# Shaping an Antibody Interface Against a Radical SAM Protein

The starting design was an antibody Fv modelled across several helices and adjoining loops of a radical SAM protein from *Candidatus* Enterovibrio luxaltus. None of these binders was made or assayed, so all structures and binding effects are predictions.

Target, possibly one domain of the protein: MEVKSLTLDKVQAMKEIGVTHPRFGLQTFNQEWRNNFNLTASIEQIKSASKILNDNFDYVSFDILYGMNGQSIEEMEIDLEQVISLNTSNIDIYPIDNVMT

Starting design: VH: QVQLVQSGGGLVKPGGSLRLSCAASGFTFSKHWMSWIRQAPGKGLEWVSDIYRNSGSTEYADFVKGRLTISRDNVKNSMYLHMNSLRVEDTAVYYCARDKSGVDVWGQGTLVTVSA VL: EIVMTQSPGTLSLSPGETATLSCRASQMVEFNLLAWYQQRRGQAPRLLIYGASFRATDTPDRFRGSGSGTDFILTISRLEPEDFAVYYCQYDFVGQNTFGQGTKLEIK

Modelled complex:
């Protein structure tokens, strides 16, 4: 699910069809990497969307990408610290494909 | 019964300090985003600060940065507002609050008066 | 920084009438994170509406929220004596949490 497309109507619809473990694509909290991937949602939008999901579901999973060319270990640690601060049920960590678009 | 009970207000001189306390009951405190919201006498509501479900993530209104610090103790089901370098314009009733799809639970309010 | 402007400042009506309260944002309200609160004299505020149009638990159905983008309306049908209070809108967004200045709904 993309952050900017979230609405309370969609949250309600997810509940009605029996979704209990929504999965939410963050990818990264690093603004430079977000710009590089054309991820247009701001950090504040991510945090607000995360709060909406946490307010409505008991189990929320976030996706974090790693292994970008030039990504430092410190950048990855910051991303993990930030997603942990959202205090969710699960963090899915995905390697980035080396195929750049 | 969901409840927020506040304490710790009072009268202080400009430049002084206070610590406001908020005790939560009737819900799983550690799973909820909490806020402080204030209201100067005869004025409207003003957001002060948020704290995420853990103590490591906080937000502050621009006017309070550096002077007010929000914290929580999820073992004691309590939230605090540590107030320093207080100014006359900080005089207000301070509400602790739970923000769950809007601010759905409010404490009774604690008056802080800053006067020379 | 987003500014939430409520109008009118004061609205004078009689029981049984319909109140229409306006809240305008200086920027787009993201995710429809617009809430409405009632504050009776001497009391803490009470949540009425969240997400622009969803009634909070225990909010009577005569309270209806509408609007999107920058323009939001609270409609209170068949006013009861206890409805004469101050009403606040709020943009409840991380990092830009902001209340409007309030509309006082007073008995005529």
């Amino acid at each position: 699910m993309e952050v900017k497309s979230l609405t309370l109507d969609k949250v309600q619809a997810m509940k009605e069809i029996g979704v209990t473990h929504p999965r939410f694509g963050l990818q990264t909290f690093n603004q430079e990497w977000r710009n590089n991937f054309n991820l247009t949602a701001s950090i504040e939008q991510i945090k607000s969307a995360s709060k909406i999901l946490n307010d409505n579901f008991d189990y929320v999973s976030f996706d974090i990408l790693y292994g970008m060319n030039g990504q430092s270990i410190e950048e990855m640690e910051i991303d993990l610290e930030q997603v942990i601060s959202l205090n969710t049920s699960n963090i899915d960590i995905y390697p980035i494909d080396n195929v750049m678009t | 019964q969901v409840q927020l009970v506040q304490s710790g207000g009072g009268l202080v001189k400009p430049g002084g300090s206070l610590r406001l306390s908020c005790a939560a009951s009737g819900f799983t405190f550690s799973k909820h985003w909490m806020s402080w919201i204030r209201q100067a006498p005869g004025k409207g509501l003003e957001w002060v600060s948020d704290i995420y479900r853990n103590s490591g993530s906080t937000e502050y209104a621009d006017f309070v940065k550096g002077r007010l610090t929000i914290s929580r103790d999820n073992v004691k089901n309590s939230m605090y507002l540590h107030m320093n370098s207080l100014r006359v314009e900080d005089t207000a009733v301070y509400y602790c609050a739970r923000d769950k799809s809007g601010v759905d639970v409010w404490g009774q309010g604690t008056l802080v008066t800053v006067s020379a | 920084e987003i500014v939430m402007t409520q109008s009118p400042g004061t609205l004078s009506l009689s029981p049984g009438e319909t109140a229409t309260l306006s809240c305008r944002a200086s920027q787009m309200v993201e995710f429809n994170l617009l809430a409405w609160y009632q504050q009776r004299r001497g009391q803490a505020p009470r949540l009425l509406i969240y997400g622009a149009s969803f009634r909070a638990t225990d909010t009577p159905d005569r309270f209806r929220g509408s609007g999107s983008g920058t323009d939001f309306i609270l409609t209170i049908s068949r006013l009861e004596p206890e409805d004469f209070a101050v009403y606040y809108c709020q943009y409840d967004f991380v990092g830009q949490n902001t209340f409007g200045q309030g509309t006082k709904l007073e008995i005529k």

Numbering is sequential along each chain and follows no antibody scheme. At the centre of the site, target K51 lay against heavy-chain W33 and formed a salt bridge with heavy-chain D99. The heavy-chain H2 loop reached target K47, N54, S85 and N87, while H3 met target D55. The light chain covered the target helix from E44 to I52, along with L6 and L8.

Each design was built from the best one so far, called the reference, and compared with it.

## The central helix and its neighbours

Design 1 combined heavy-chain W33F/Y52H with light-chain F54L. The tryptophan had rested on target K51, the tyrosine had grazed K47, S85 and L86, and the phenylalanine had covered L8. The design ranked about level with the reference and was not kept. The smaller residues preserved the K51 and L8 contacts, and new packing nearby may have offset lost polar bonds to K47 and S85.

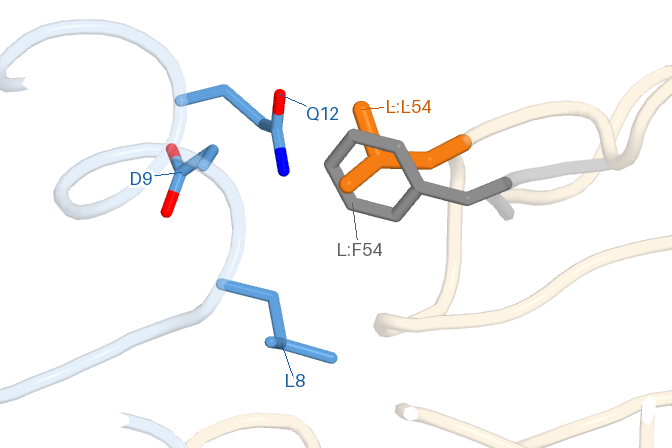
Light-chain F54L is shown beside target L8, D9 and Q12, with the old side chain gray, the new one orange and target residues blue. The close-ups each come from a single predicted structure, whose polar contacts are dashed; the text follows the consensus of the predictions, so the two can differ.

Design 2 made heavy-chain K100R, next to target D55, and light-chain F31M/F93L, where the two rings had together covered target L6, E44, Q45, S48, A49 and I52. The set was predicted to be harmless but no improvement, so the reference stood. Arginine added a salt bridge to D55, while methionine lost I52 and leucine lost S48, perhaps an even trade.

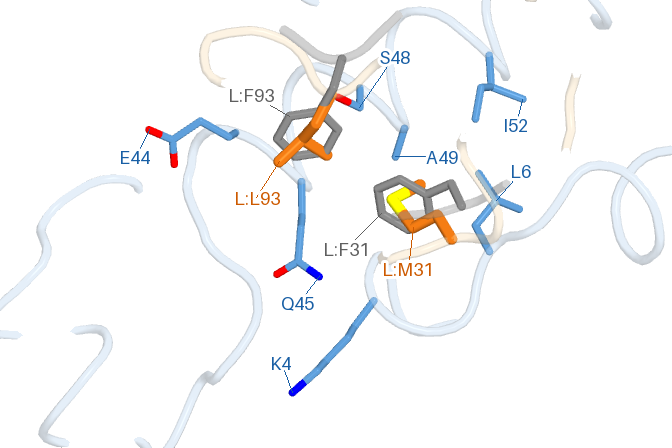
Light-chain F31M/F93L is shown with target residues including L6, E44, Q45, S48 and I52.

Design 3 joined heavy-chain Y52H/S101E to light-chain L33Y. The tyrosine had made only glancing contact, the serine's backbone had bonded to target D55, and the leucine had touched I52. The calculation disfavored this combination. Glutamate reached target N56 but put negative charge beside D55, a likely penalty. The new tyrosine met target S48 and I52, apparently displacing light-chain F31 from both.

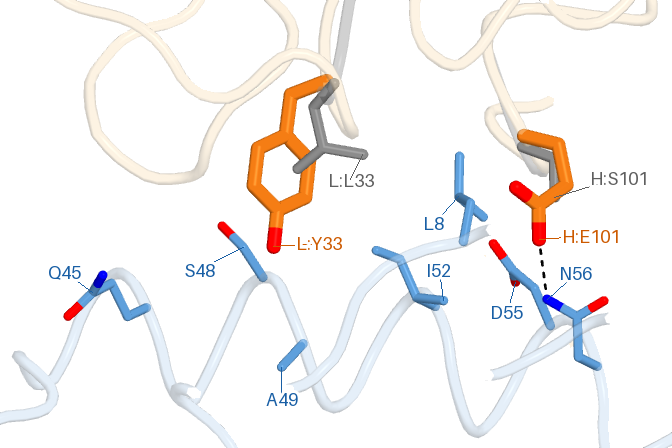
Heavy-chain S101E and light-chain L33Y appear near target S48, I52, D55 and N56.

Design 4 tried heavy-chain W33L/Y52W, changing the ring on target K51 and the one skirting K47, S85 and L86. It scored about the same as the reference and was set aside. Leucine retained K51, and the new tryptophan lay against K47, K51 and L86. The extra packing may have been balanced by the loss of heavy-chain S57's hydrogen bond to target S85.

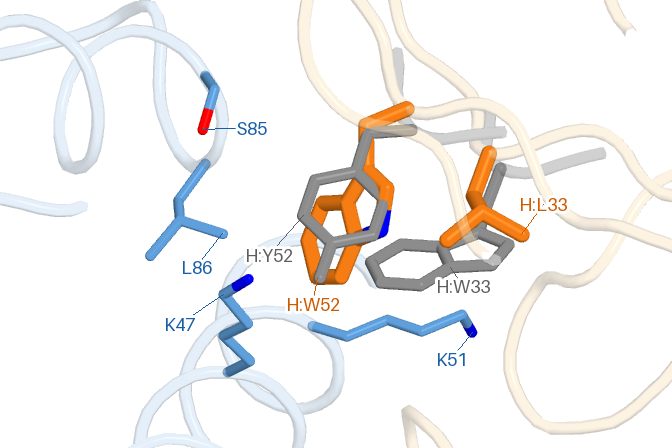
Heavy-chain W33L/Y52W is drawn with target K47, K51, S85 and L86.

## The heavy-chain loops around target S85, D55 and K51

Design 5 introduced heavy-chain R53P/S57N and light-chain F31M. The arginine had bonded to target N54 and N87, the serine to S85, and the phenylalanine had spanned L6 and the central helix. These changes were predicted to strengthen binding, and the design became the reference.

Proline settled against target L86, asparagine bonded to both Q82 and S85, and methionine kept the ring's partners while adding V3. The backbone of heavy-chain S30 picked up target N87. A better-seated H2 loop is a plausible explanation, although no change was tested alone.

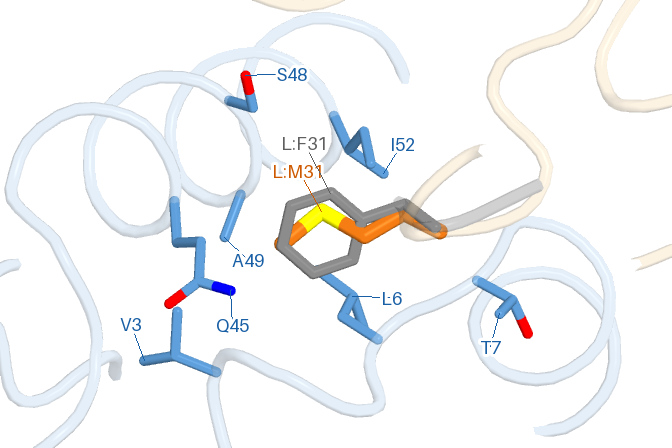
Light-chain F31M is shown among target V3, L6, T7, Q45, S48, A49 and I52.

Design 6 applied heavy-chain K100G/S101L, at two contacts with target D55, and light-chain F93L, over target E44, Q45 and S48. It ranked far lower. Glycine scarcely reached the target, heavy-chain L101 exchanged the D55 bond for packing with L8 and I52, and H2 lost a backbone bond to S85. Since F93L had been tolerated in design 2, the H3 changes were the likelier cause.

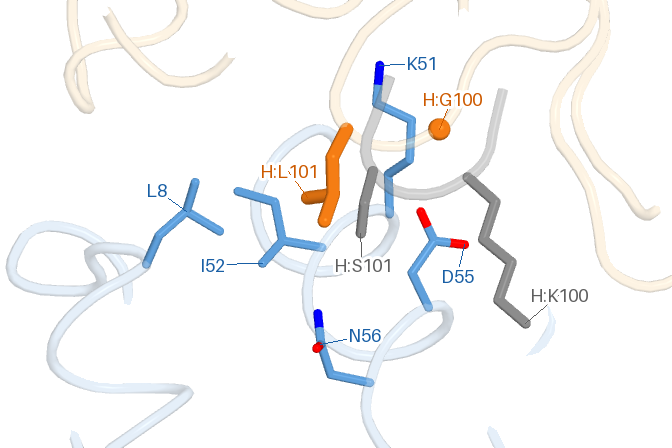
Heavy-chain K100G/S101L appears with target L8, K51, I52, D55 and N56.

Design 7 made heavy-chain N54G/S101N. The asparagine had touched target S85 and N87, pairing backbones with S85, while the serine's backbone had bonded to D55. The calculation favored the pair, and both were carried forward. Both backbone bonds survived, and heavy-chain N101 added a hydrogen bond to target N56. A neutral amide may suit this spot because it reaches N56 without repelling D55, as glutamate probably did.

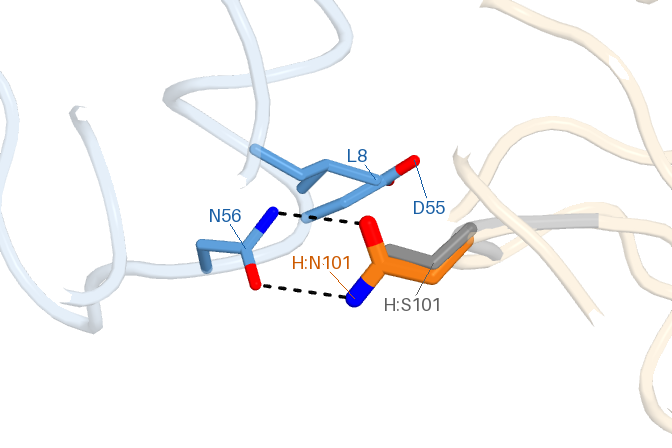
Heavy-chain S101N is drawn beside target L8, D55 and N56.

Design 8 combined heavy-chain S55G/D99S with light-chain V94E. The serine had no lasting contact, the aspartate had paired with target K51 but now also lay near D55, and the valine had touched K47, S48 and K51. The design scored above the reference and replaced it.

Heavy-chain S99 held target K51 through hydrogen bonds, while light-chain E94 met target E44 and K47 and kept the backbone bond to S48. Removing negative charge near D55 may have outweighed the lost salt bridge, though the three contributions could not be separated.

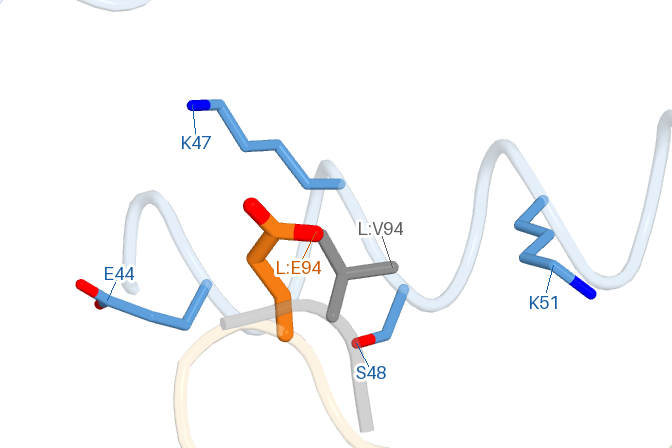
Light-chain V94E is shown with target E44, K47, S48 and K51.

## The H2 loop near target K47 and L86

Design 9 paired heavy-chain Y52W with light-chain E30D/F54L. The tyrosine now rested on target S85 and L86, the glutamate bonded to Q45, and the phenylalanine covered L8 and D9. Together the changes were predicted to weaken binding. Tryptophan gained contacts, but the shorter aspartate lost Q45 and leucine lost D9. Light-chain M31 also left target L6, Q45 and S48, suggesting a costly shift of the L1 loop.

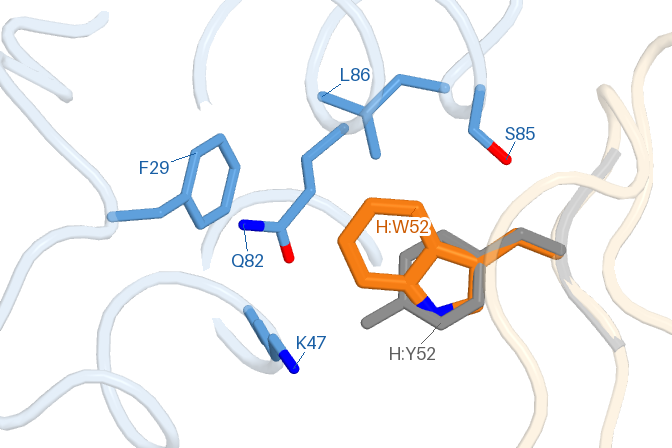
Heavy-chain Y52W appears among target F29, K47, Q82, S85 and L86.

Design 10 made heavy-chain Y52R/G56S and light-chain F93Y. The tyrosine had contacted target S85 and L86, the glycine had brushed S85, and the phenylalanine had covered E44, Q45 and S48. It was strongly disfavored by the calculation. Although light-chain Y93 added a hydrogen bond, arginine gave up the tyrosine's packing and approached target K47, probably causing repulsion. Heavy-chain bonds to target N87 also disappeared.

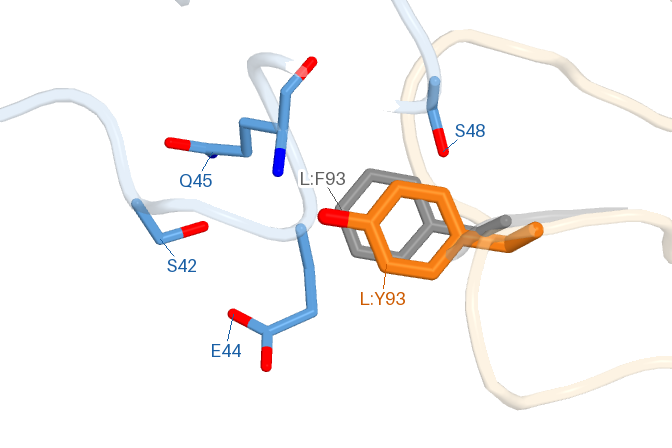
Light-chain F93Y is drawn with target S42, E44, Q45 and S48.

Design 11 tried heavy-chain Y52S/P53R/N101R. The first two positions had shared target L86, and the third had bonded to D55 and N56. It scored far below the reference. The Fv could not be placed reliably on the target, so contacts cannot explain the result.

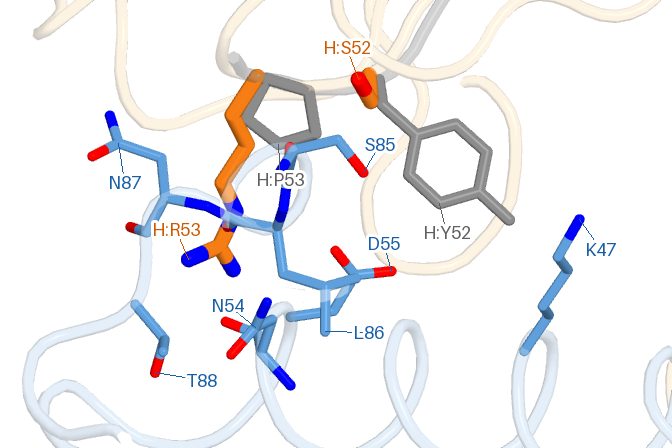
Heavy-chain Y52S/P53R is laid onto the reference's pose near target K47, N54, S85, L86 and N87.

Design 12 combined heavy-chain G56Y/N57K with light-chain L33F. The glycine had skimmed target S85, the asparagine had bonded to Q82, and the leucine had touched I52. The set was predicted to be very harmful. Tyrosine reached target I84 and phenylalanine spread onto S48 and K51, but hydrogen bonds to K51 and Q45 were lost. Lysine kept Q82 while approaching K47, so crowding and repulsion may both have contributed.

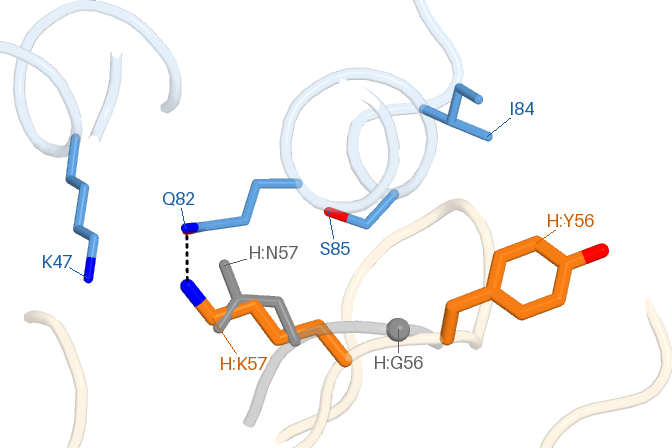
Heavy-chain G56Y/N57K is shown beside target K47, Q82, I84 and S85.

## The light chain between target L8 and Q45

Design 13 made light-chain E30D/Y50A/F93R. The glutamate had bonded to target Q45, the framework tyrosine had lain against L8, and the phenylalanine had covered E44, Q45 and S48. The design ranked lower. Arginine formed a salt bridge with E44, but the Q45 bond and much of the packing vanished. Light-chain M31 lost contacts as in design 9, which points tentatively to their shared E30D change.

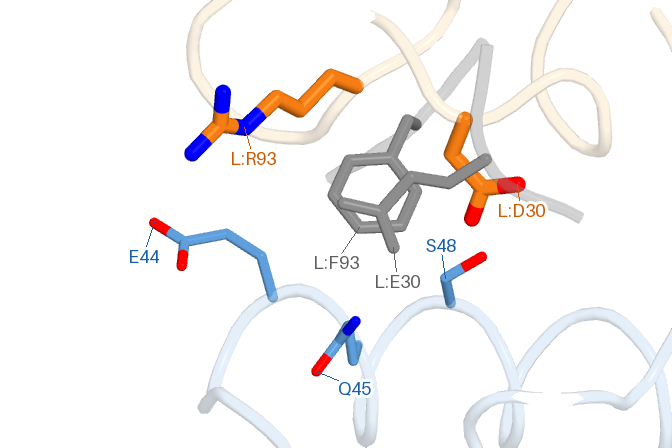
Light-chain E30D/F93R appears with target E44, Q45 and S48.

Design 14 joined heavy-chain K100A to light-chain M31Y/E94V. The lysine had held target D55, the methionine had linked K4 and L6 with the central helix, and the glutamate had met E44, K47 and S48. Binding was predicted to weaken greatly. Tyrosine added bonds to the target backbone, but alanine lost D55, and heavy-chain W33 left target N54 and L86. As in design 6, shortening heavy-chain K100 was a possible cause.

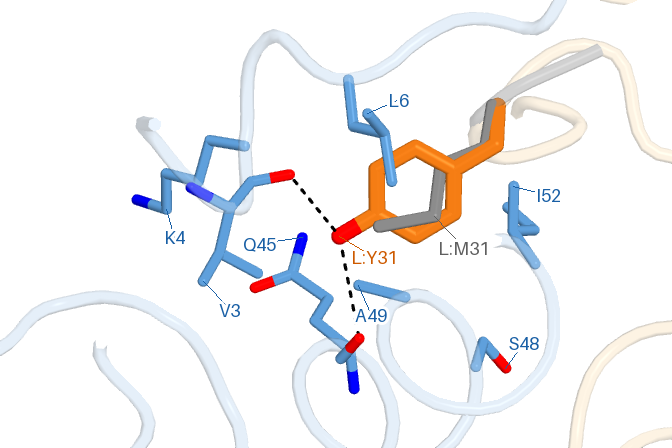
Light-chain M31Y is drawn among target V3, K4, L6, Q45, S48, A49 and I52.

Design 15 introduced heavy-chain G54L and light-chain L33W/Y50D. The glycine had paired backbones with target S85, the leucine had touched I52, and the tyrosine had covered L8. It ranked far below the reference. No trustworthy binding arrangement emerged, leaving the cause unresolved.

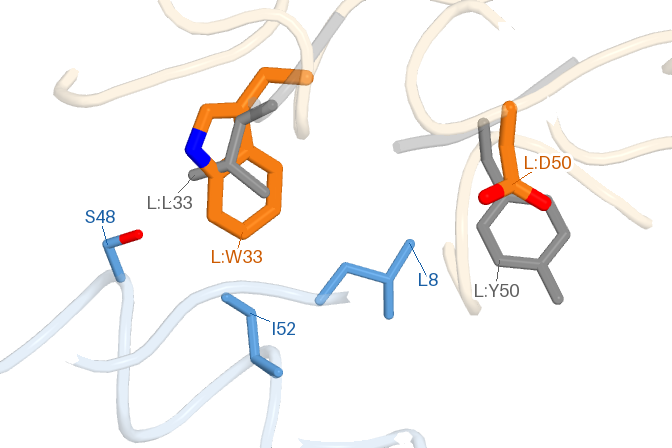
Light-chain L33W/Y50D is shown with target L8, S48 and I52.

## The interface as a whole

Design 8 was the best overall, ranking far higher than the start, with a confidently predicted interface. It carried heavy-chain R53P/N54G/S55G/S57N/D99S/S101N and light-chain F31M/V94E.

Final design: VH: QVQLVQSGGGLVKPGGSLRLSCAASGFTFSKHWMSWIRQAPGKGLEWVSDIYPGGGNTEYADFVKGRLTISRDNVKNSMYLHMNSLRVEDTAVYYCARSKNGVDVWGQGTLVTVSA VL: EIVMTQSPGTLSLSPGETATLSCRASQMVEMNLLAWYQQRRGQAPRLLIYGASFRATDTPDRFRGSGSGTDFILTISRLEPEDFAVYYCQYDFEGQNTFGQGTKLEIK

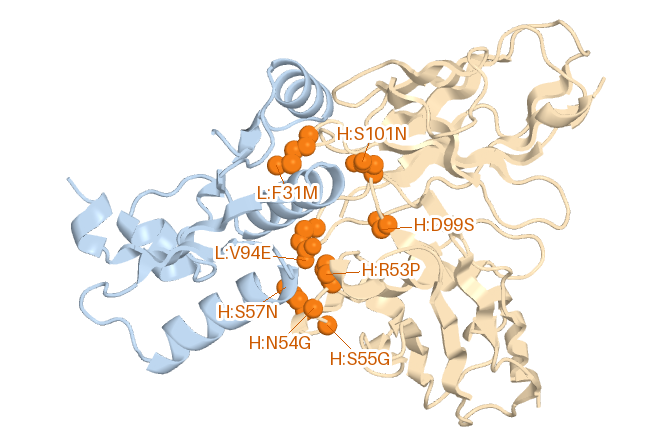
The final complex shows the target in pale blue and the binder in pale orange, with side chains that differ from the start as orange spheres.

Because changes came in groups, preferences at single positions remain inferences. Around target K51, D55 and N56, the predictions favored neutral hydrogen-bonding residues at heavy-chain 99 and 101, a long positive side chain at 100, and a hydrophobic one at 33. Along target Q82 to N87, they favored an aromatic residue at heavy-chain 52, followed by proline and glycine, with asparagine at 57.

On the light chain, the favored combination had glutamate at 30 to reach target Q45 and flexible methionine at 31 to span target L6 and I52. Light-chain L33, F93 and E94 lined the central helix, while light-chain Y50 and F54 covered target L8.

The predictions disfavored designs that added negative charge beside target D55 or positive charge beside target K47, truncated heavy-chain K100, shortened light-chain E30, or put an aromatic ring at light-chain 33. Added contacts were often not enough when neighbouring residues lost theirs.